A surface of small, polar and charged side chains interspersed with aromatic rings poses a mixed chemical problem: a binder must find enough nonpolar area to pack against while replacing the hydrogen bonds that the covered groups made with water. The site examined here, on a predicted transcriptional regulator from Clostridia, was of this kind and lay mostly on helices. An antibody Fv directed against it was mutated in steps, each made on the best design so far, termed the parent. All structures and binding effects described here were predicted by computation, and none was measured in the laboratory.

Target sequence: MISYKPLFETMSAKGITSYALFKKGFPKATYYSIRKGNSVSTNTINQLCKILKCSVSDIIEYVEDEE

Starting Fv: VH: EVQLVESGGGLVQPKGSLKLSCAASGFTFSDEFMNWVRQAPGKGLEWVARIVTKKHNYVTYYADSVKDRFTISRDDSQSMLYLQMNNLKTEDTAMYYCVRDFSDYWGQGTSVTVSS VL: DIQMTQSPASLSASVGETVTITCRASGNVDGWLAWFQQKQGKSPQLLVYNADKLADGVPSRFSGSGSGTQYSLKINSLQPEDFGSYYCQHYYQMPPTFGGGTKLEIK

In silico complex, binder last:
């Protein structure tokens, strides 16, 4: 599965709250969709990288599914 | 299995120094943010310090109560977390816990007593 | 800094009862909140993270809820092993502060 754990770690490490992300133009609805674990477009990943000044691996990672 | 084992606690006089260690195993230590949390006898939990990973330039954070007296550090090659405590005060008397970030794993703690 | 006000500070209950513990944050923590159980003489253990997610191995009689500044931990049908201290902690921003704790005692 694709995990957003790197995104939240990057925000935490840089001291960036969700409120600060919204002030930089990131949509609230998209952020809360990410919080629920929903998939997003690559355009959304591009926007996060631009706002957070980071790479794709700082936003998402692949985690092998459990069974 | 994830394990965090603290050591280096003991009895120390006010204005003294002490260095705590935490040995980590069972996970990729270099990928995880690490914390120290303390608990004074019969009291609640207090966050003390945090250190992030190399990827995030080892940025550190401190509670105001310990700022400029305590230094958190890590050795990723040995999977060790440290807390250098200087200019100790009686109010620093507590059990000190090594804690993996998102607080999902806690060590058993090491006891520090600051007393004349 | 965001302060966490936890209530009640202590409570007594019988096995089989349902209890609720609350935390109020002095500012929005946006669901970045965890609950911990600490049994006497032991390290704290994670019960609930992200306000309402059960940690692995935690019984379903525990549940978390809340949003914004108000959060609750509910324990249905108390068991003997549930007595001890409970703490909330936010991790929305630095510093990640704890509530003052709630001591749950057997009646």
């Amino acid at each position: 599965m694709i995990s957003y754990k790197p995104l939240f770690e990057t925000m935490s490490a840089k001291g960036i709250t969700s409120y600060a992300l919204f002030k930089k133009g990131f949509p609230k609805a998209t952020y809360y969709s990410i919080r629920k674990g929903n998939s997003v477009s690559t355009n959304t990943i591009n926007q996060l990288c631009k706002i957070l000044k980071c790479s794709v691996s700082d936003i998402i990672e692949y985690v092998e599914d459990e069974e | 299995e994830v394990q965090l084992v603290e050591s280096g606690g003991g009895l120390v006089q006010p204005k003294g120094s002490l260095k705590l260690s935490c040995a980590a195993s069972g996970f990729t230590f270099s990928d995880e943010f690490m914390n120290w949390v303390r608990q004074a006898p019969g009291k609640g939990l207090e966050w003390v310090a945090r250190i992030v990973t190399k990827k995030h330039n080892y940025v550190t954070y401190y509670a105001d109560s310990v700022k400029d007296r305590f230094t958190i550090s890590r050795d990723d090659s040995q999977s060790m977390l440290y807390l250098q405590m200087n200019n100790l005060k009686t109010e620093d008397t507590a059990m000190y816990y090594c804690v993996r970030d998102f607080s999902d794993y806690w060590g058993q703690g090491t006891s520090v007593t600051v007393s004349s | 800094d965001i302060q966490m006000t936890q209530s009640p500070a202590s409570l007594s209950a019988s096995v089989g009862e349902t209890v609720t513990i609350t935390c109020r944050a002095s500012g929005n923590v946006d669901g970045w909140l965890a609950w911990f159980q600490q049994k006497q003489g032991k390290s704290p253990q994670l019960l609930v993270y992200n306000a309402d997610k059960l940690a692995d191995g935690v019984p379903s009689r525990f549940s978390g809820s809340g949003s914004g500044t108000q959060y609750s931990l509910k324990i249905n049908s108390l068991q003997p092993e549930d007595f001890g201290s409970y703490y909330c902690q936010h991790y929305y921003q630095m510093p990640p502060t704890f509530g003052g704790g709630t001591k749950l005692e057997i009646k």

Residues are numbered sequentially along each chain; binder residues carry the prefix VH or VL, and unprefixed residues belong to the target. In the starting model, VH Phe33, VH Arg50, VH His56 and VH Tyr61 gathered around the helical stretch from Glu9 to Ala13, while VH Glu32 and VH Lys55 formed salt bridges with Lys5 and Asp58, respectively. VL Asp30 engaged Ser18, Tyr32 and Arg35, VL Trp32 lay against Phe8 and Arg35, and VL Tyr92 rested on Thr17.

The first step, VL Pro96→Tyr in CDR-L3, yielded a binder predicted to grip the target more firmly than the starting design. The proline had made no consistent contact, whereas the tyrosine reached Ser12 with a hydrogen bond. Elsewhere, VH Arg50 gained a hydrogen bond to the Ser12 backbone, VL Tyr92 bonded to Ser18 and the Tyr19 backbone, and VH Lys55 lost its packing against Asp58. The benefit may therefore have been partly indirect. This design became the parent.

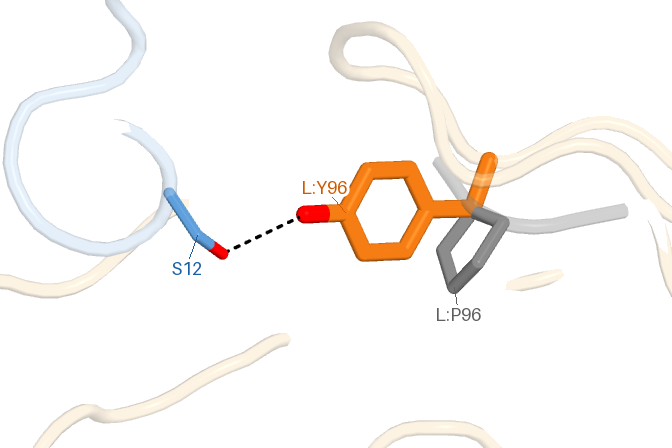
VL Pro96→Tyr beside Ser12, with the old side chain in gray, the new one in orange and the target residue in blue. Throughout, dashed lines are the polar contacts of just the one model drawn; the description keeps to bonds found in a majority of the models.

Swapped into the parent, VL Asp30→Asn in CDR-L1 severely impaired predicted binding and was discarded. The aspartate had packed against and hydrogen-bonded to Tyr32, and held Arg35 through a salt bridge and a backbone hydrogen bond. Asparagine is similar in shape but neutral, which suggested that the charge mattered, although the variant could not be placed reliably on the target.

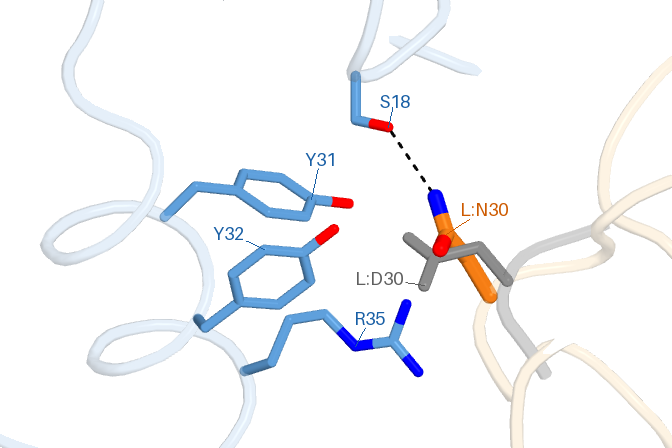
VL Asp30→Asn with target Ser18, Tyr31, Tyr32 and Arg35.

After VL Asp30→Ile, the binder showed a large loss in computed affinity, and the parent was retained. Again, no dependable binding geometry emerged. A branched hydrocarbon can neither pair with the charge of Arg35 nor hydrogen-bond to Tyr32, a plausible reason for the loss.

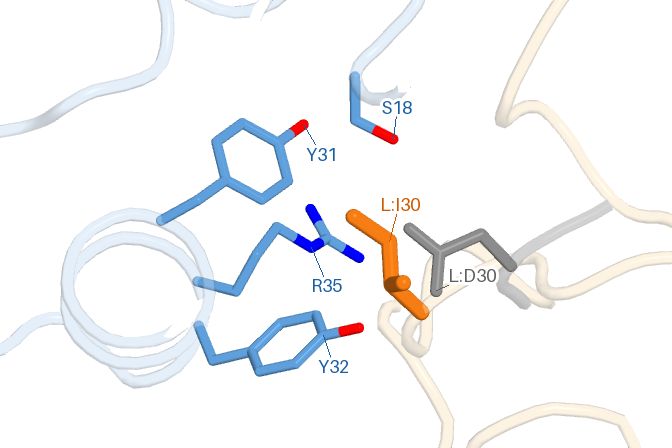
VL Asp30→Ile with target Ser18, Tyr31, Tyr32 and Arg35.

VH Arg50→Lys in CDR-H2 gave a binder expected to hold the target more firmly, and it was carried forward. Arginine had hydrogen-bonded to the side chain and backbone of Ser12, while lysine kept only the side-chain bond. The contacts thus did not explain the gain, though the slimmer cation may have been easier to accommodate.

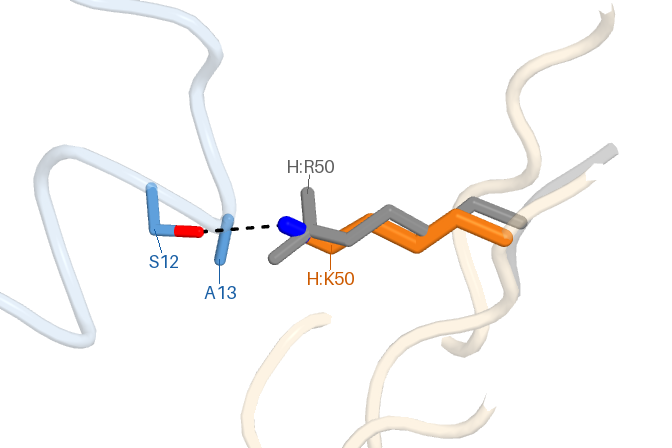
VH Arg50→Lys beside target Ser12 and Ala13.

Introduced into this new parent, VL Tyr92→Phe in CDR-L3 left predicted binding essentially unaltered and was not adopted. Removing the hydroxyl cost the hydrogen bonds to Ser18 and the Tyr19 backbone, but the ring stayed on Thr17 and now also packed against Tyr19. Nearby, VL Asn28 gained a hydrogen bond to Tyr19 as VL Asp30 lost its bond to Ser18. The gains and losses apparently cancelled.

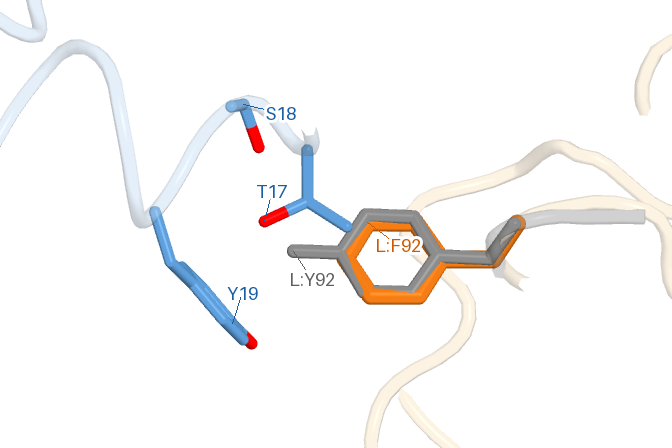
VL Tyr92→Phe alongside target Thr17, Ser18 and Tyr19.

Following VL Asp30→Tyr, modelled affinity fell far below that of the parent, which was kept. The aspartate had linked Ser18, Tyr32 and Arg35, whereas the variant had no trustworthy placement from which to read contacts. A bulky, neutral ring was presumably a poor substitute for a compact anion among these residues.

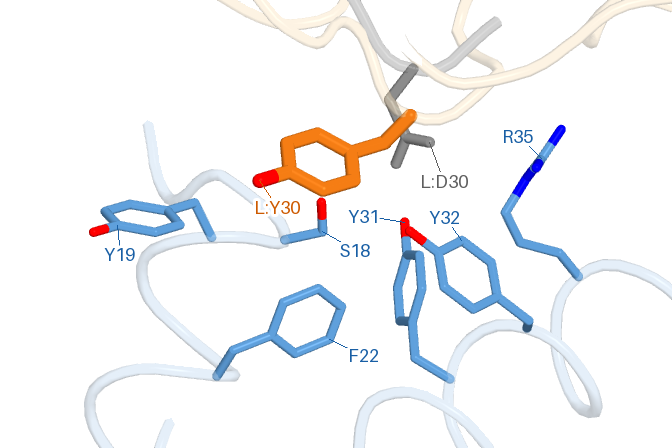
VL Asp30→Tyr with target Ser18, Tyr19, Phe22, Tyr31, Tyr32 and Arg35.

VH Asp101→Tyr in CDR-H3 produced a binder with a firmer predicted grip, and it became the parent. The aspartate had only grazed Ser12; the tyrosine packed against it, and VH Lys50 gained a hydrogen bond to the Ser12 backbone. Either the added contact or the removal of a negative charge near Glu9 could have accounted for the improvement.

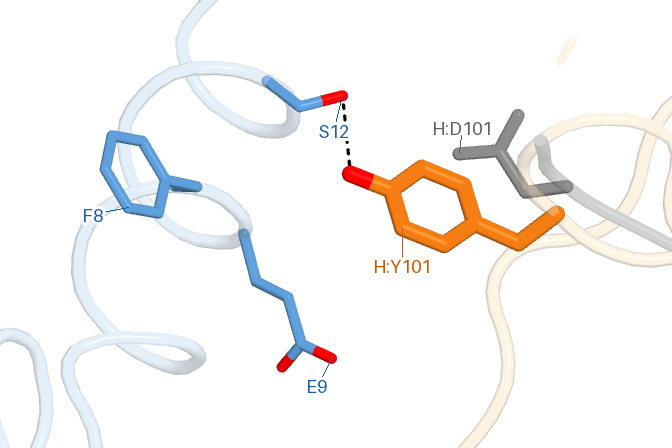
VH Asp101→Tyr near target Phe8, Glu9 and Ser12.

Placed in that parent, VH Phe33→Trp in CDR-H1 greatly weakened computed binding and was rejected. Tryptophan covered Glu9, Ser12 and Ala13, just as phenylalanine had. However, VH Lys50 lost its bond to the Ser12 backbone and VH Val52 its packing against Ala13, while VL Tyr96 recovered a hydrogen bond to Ser12 that was absent in the parent. The larger ring may have displaced its neighbours, although these shifts did not fully explain so large a loss.

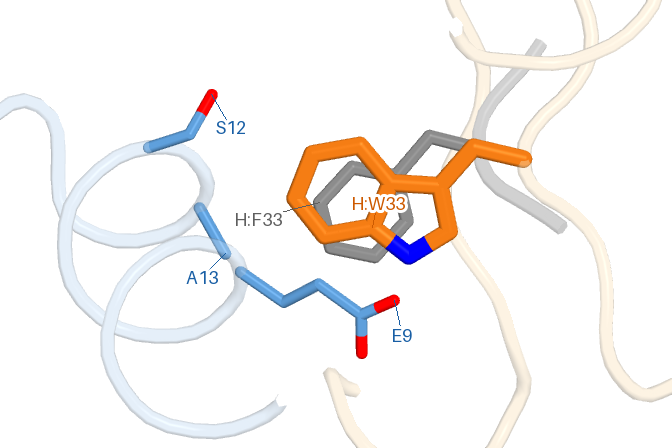
VH Phe33→Trp against target Glu9, Ser12 and Ala13.

After VH Phe33→Met, predicted affinity was roughly at parity with the parent, which remained in place. Methionine preserved the packing against Glu9 and Ala13 but not Ser12. A flexible nonpolar chain therefore seemed able to do most of the work of the ring.

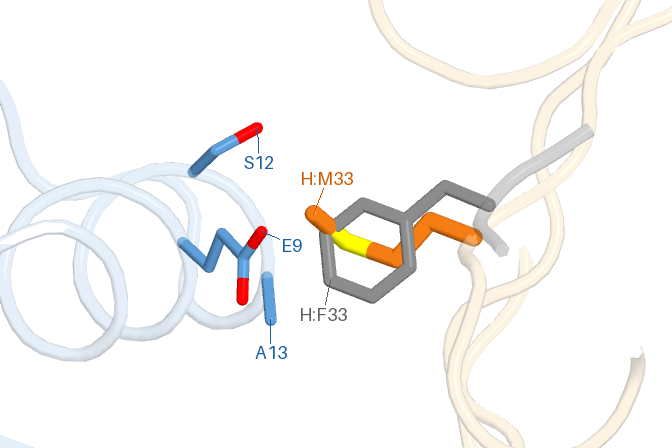
VH Phe33→Met against target Glu9, Ser12 and Ala13.

VH Tyr101→Met yielded a binder modelled to grip about as firmly as the parent, and the tyrosine was retained. Methionine gave up the packing against Ser12 and found no lasting contact in its place. The absence of a penalty suggested that this packing contributed little.

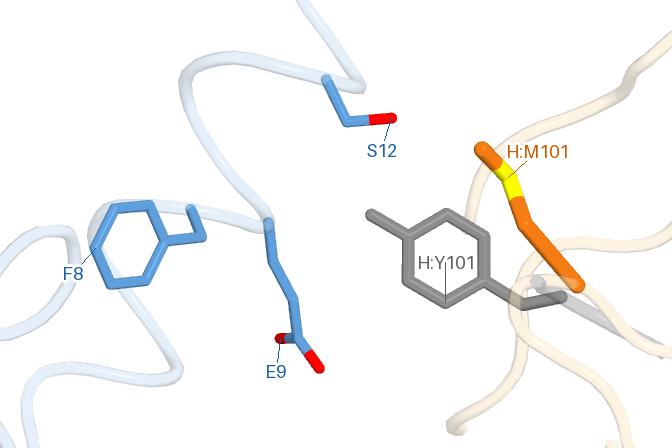
VH Tyr101→Met near target Phe8, Glu9 and Ser12.

Substituted into the parent, VH Tyr101→Phe did not appreciably alter predicted binding and was not taken forward. Phenylalanine merely brushed Ser12, where tyrosine had packed against it. Neither the hydroxyl nor the closer contact appeared necessary.

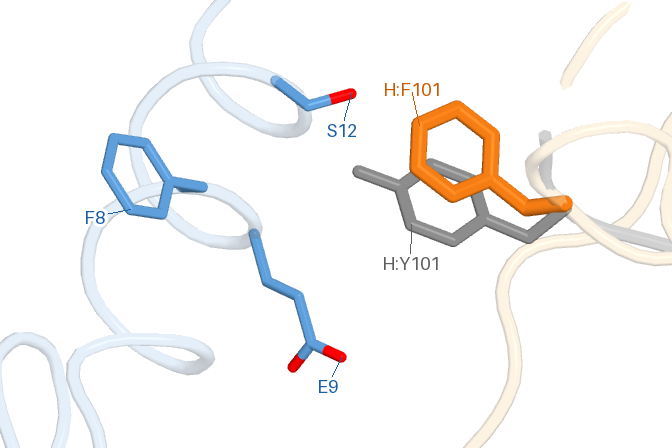
VH Tyr101→Phe near target Phe8, Glu9 and Ser12.

With VH Lys50→Gln, the binder showed a loss in computed affinity, so the lysine stayed. Lysine had hydrogen-bonded to the side chain and backbone of Ser12, which glutamine scarcely reached. New packing of VH Lys55 against Asp58 and a hydrogen bond from VL Tyr96 to Ser12 did not compensate. The position seemed to favor a long, positively charged donor.

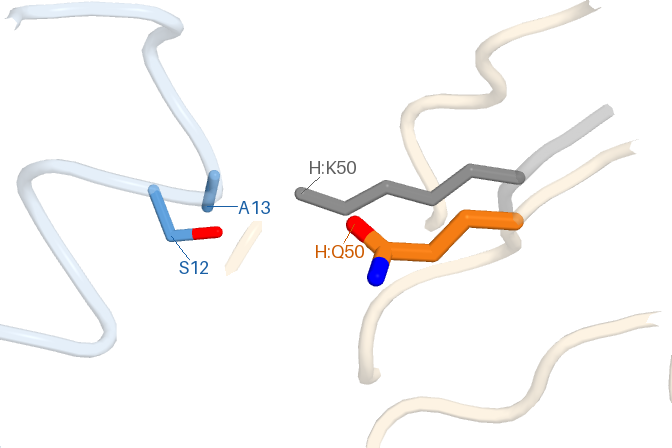
VH Lys50→Gln beside target Ser12 and Ala13.

VL Asp30→Glu gave a binder expected to hold the target less firmly, and it was set aside. Glutamate maintained the hydrogen bonds to Ser18 and Tyr32 and the backbone bond with Arg35, but lost the salt bridge and the packing against Tyr32. Charge alone was apparently insufficient, since the extra methylene probably moved the carboxylate out of register with Arg35.

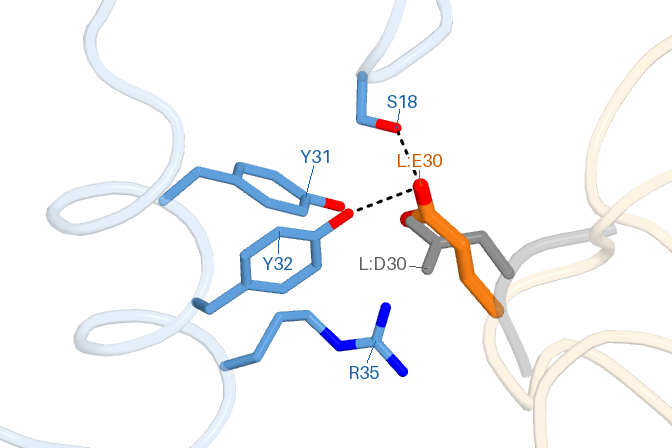
VL Asp30→Glu with target Ser18, Tyr31, Tyr32 and Arg35.

Swapped into the parent, VL Trp32→Glu in CDR-L1 impaired predicted binding and was discarded. The packing of the indole against Phe8 and Arg35 was exchanged for a salt bridge to Arg35. In addition, VH Glu32 came close to the like-charged Glu9, and VH Lys55 packed against Asp58. The new ion pair, which carries a cost in desolvation, probably could not repay the loss of a broad aromatic contact.

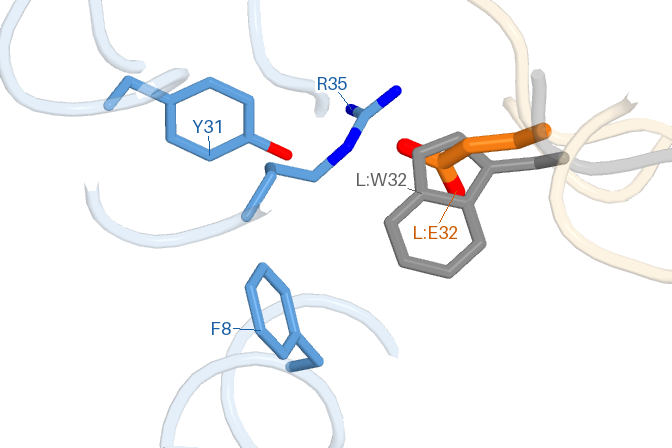
VL Trp32→Glu facing target Phe8, Tyr31 and Arg35.

After VH Tyr101→Asn, modelled affinity was about level with the parent, which was again kept. Unlike tyrosine, asparagine made no persistent contact with Ser12 or any other target residue. Because it closely resembles the original aspartate but is neutral, the earlier gain at this position most likely came from removing the negative charge.

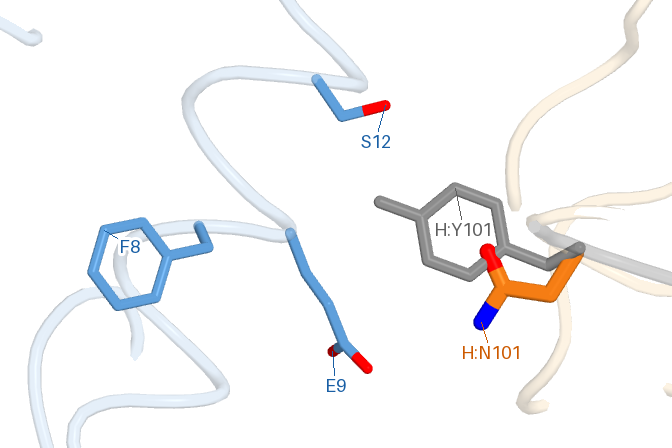
VH Tyr101→Asn near target Phe8, Glu9 and Ser12.

VH Phe33→Ile produced a binder with a weaker predicted grip and was not adopted. Isoleucine still touched Ala13 but no longer packed against Glu9 or Ser12. As methionine had relinquished Ser12 without penalty, the likelier faults were the failure to reach Glu9 or the branching close to the backbone.

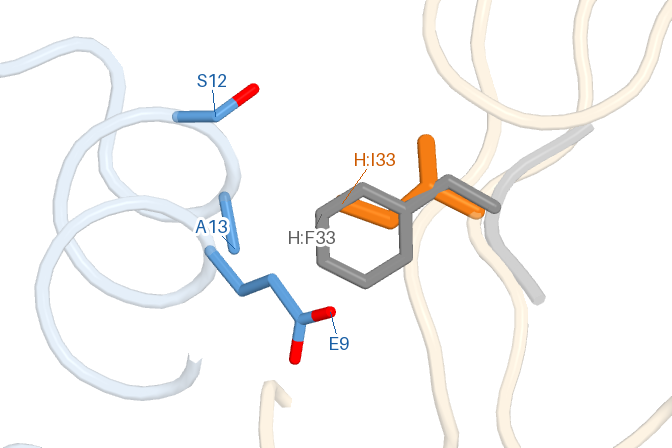
VH Phe33→Ile against target Glu9, Ser12 and Ala13.

Introduced into the parent, VL Asp30→Gly reduced computed binding and was rejected. Only the backbone hydrogen bond with Arg35 survived at this position, and new packing of VH Tyr101 against Glu9 did not offset the missing side-chain contacts. The loss was smaller than with asparagine, isoleucine or tyrosine, perhaps because an empty space was more tolerable than a mismatched side chain.

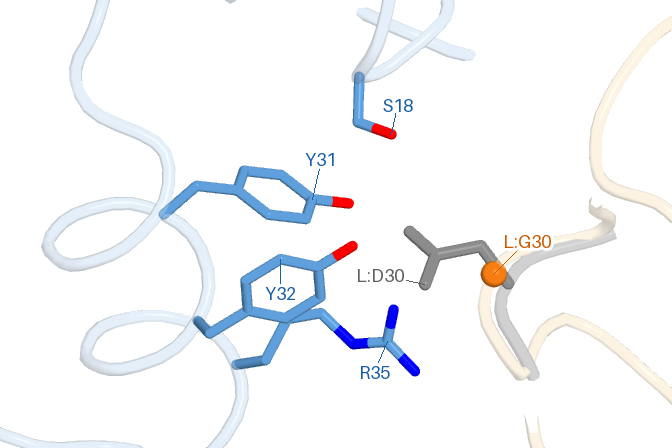
VL Asp30→Gly with target Ser18, Tyr31, Tyr32 and Arg35.

The best design overall was VL Pro96→Tyr + VH Arg50→Lys + VH Asp101→Tyr. It was predicted to bind far better than the starting Fv, and its interface was modelled with confidence.

Final Fv: VH: EVQLVESGGGLVQPKGSLKLSCAASGFTFSDEFMNWVRQAPGKGLEWVAKIVTKKHNYVTYYADSVKDRFTISRDDSQSMLYLQMNNLKTEDTAMYYCVRYFSDYWGQGTSVTVSS VL: DIQMTQSPASLSASVGETVTITCRASGNVDGWLAWFQQKQGKSPQLLVYNADKLADGVPSRFSGSGSGTQYSLKINSLQPEDFGSYYCQHYYQMPYTFGGGTKLEIK

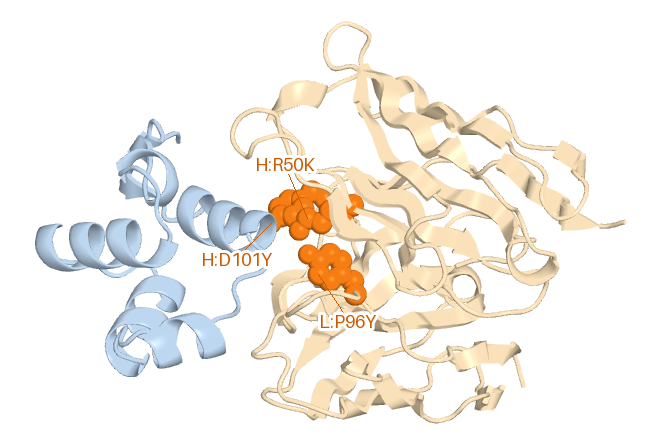
The final complex, with the target in pale blue, the binder in pale orange and the side chains that differ from the start as orange spheres.

Taken together, the predictions favored a binder anchored on two patches of the target. Around Tyr32 and Arg35, they called for aspartate at VL 30, where charge and length both appeared to matter, and preferred the aromatic face of VL Trp32 over Phe8 and Arg35 to an added salt bridge. Either tyrosine or phenylalanine served at VL 92, against Thr17.

Along the helix from Glu9 to Ala13, they favored phenylalanine or methionine at VH 33 and lysine at VH 50 as a donor to Ser12. Tyrosine was preferred to proline at VL 96, although its own hydrogen bond did not persist in the final model, and every neutral side chain tried at VH 101 served about equally. VH Val52, VH His56 and VH Tyr61 surrounded Ala13, and VH Lys55 paired with Asp58, but these positions were not varied. The choices to avoid, by these predictions, were any of the tested replacements for VL Asp30, an acidic residue at VL 32 or VH 101, a shorter neutral donor at VH 50, and an oversized or β-branched side chain at VH 33.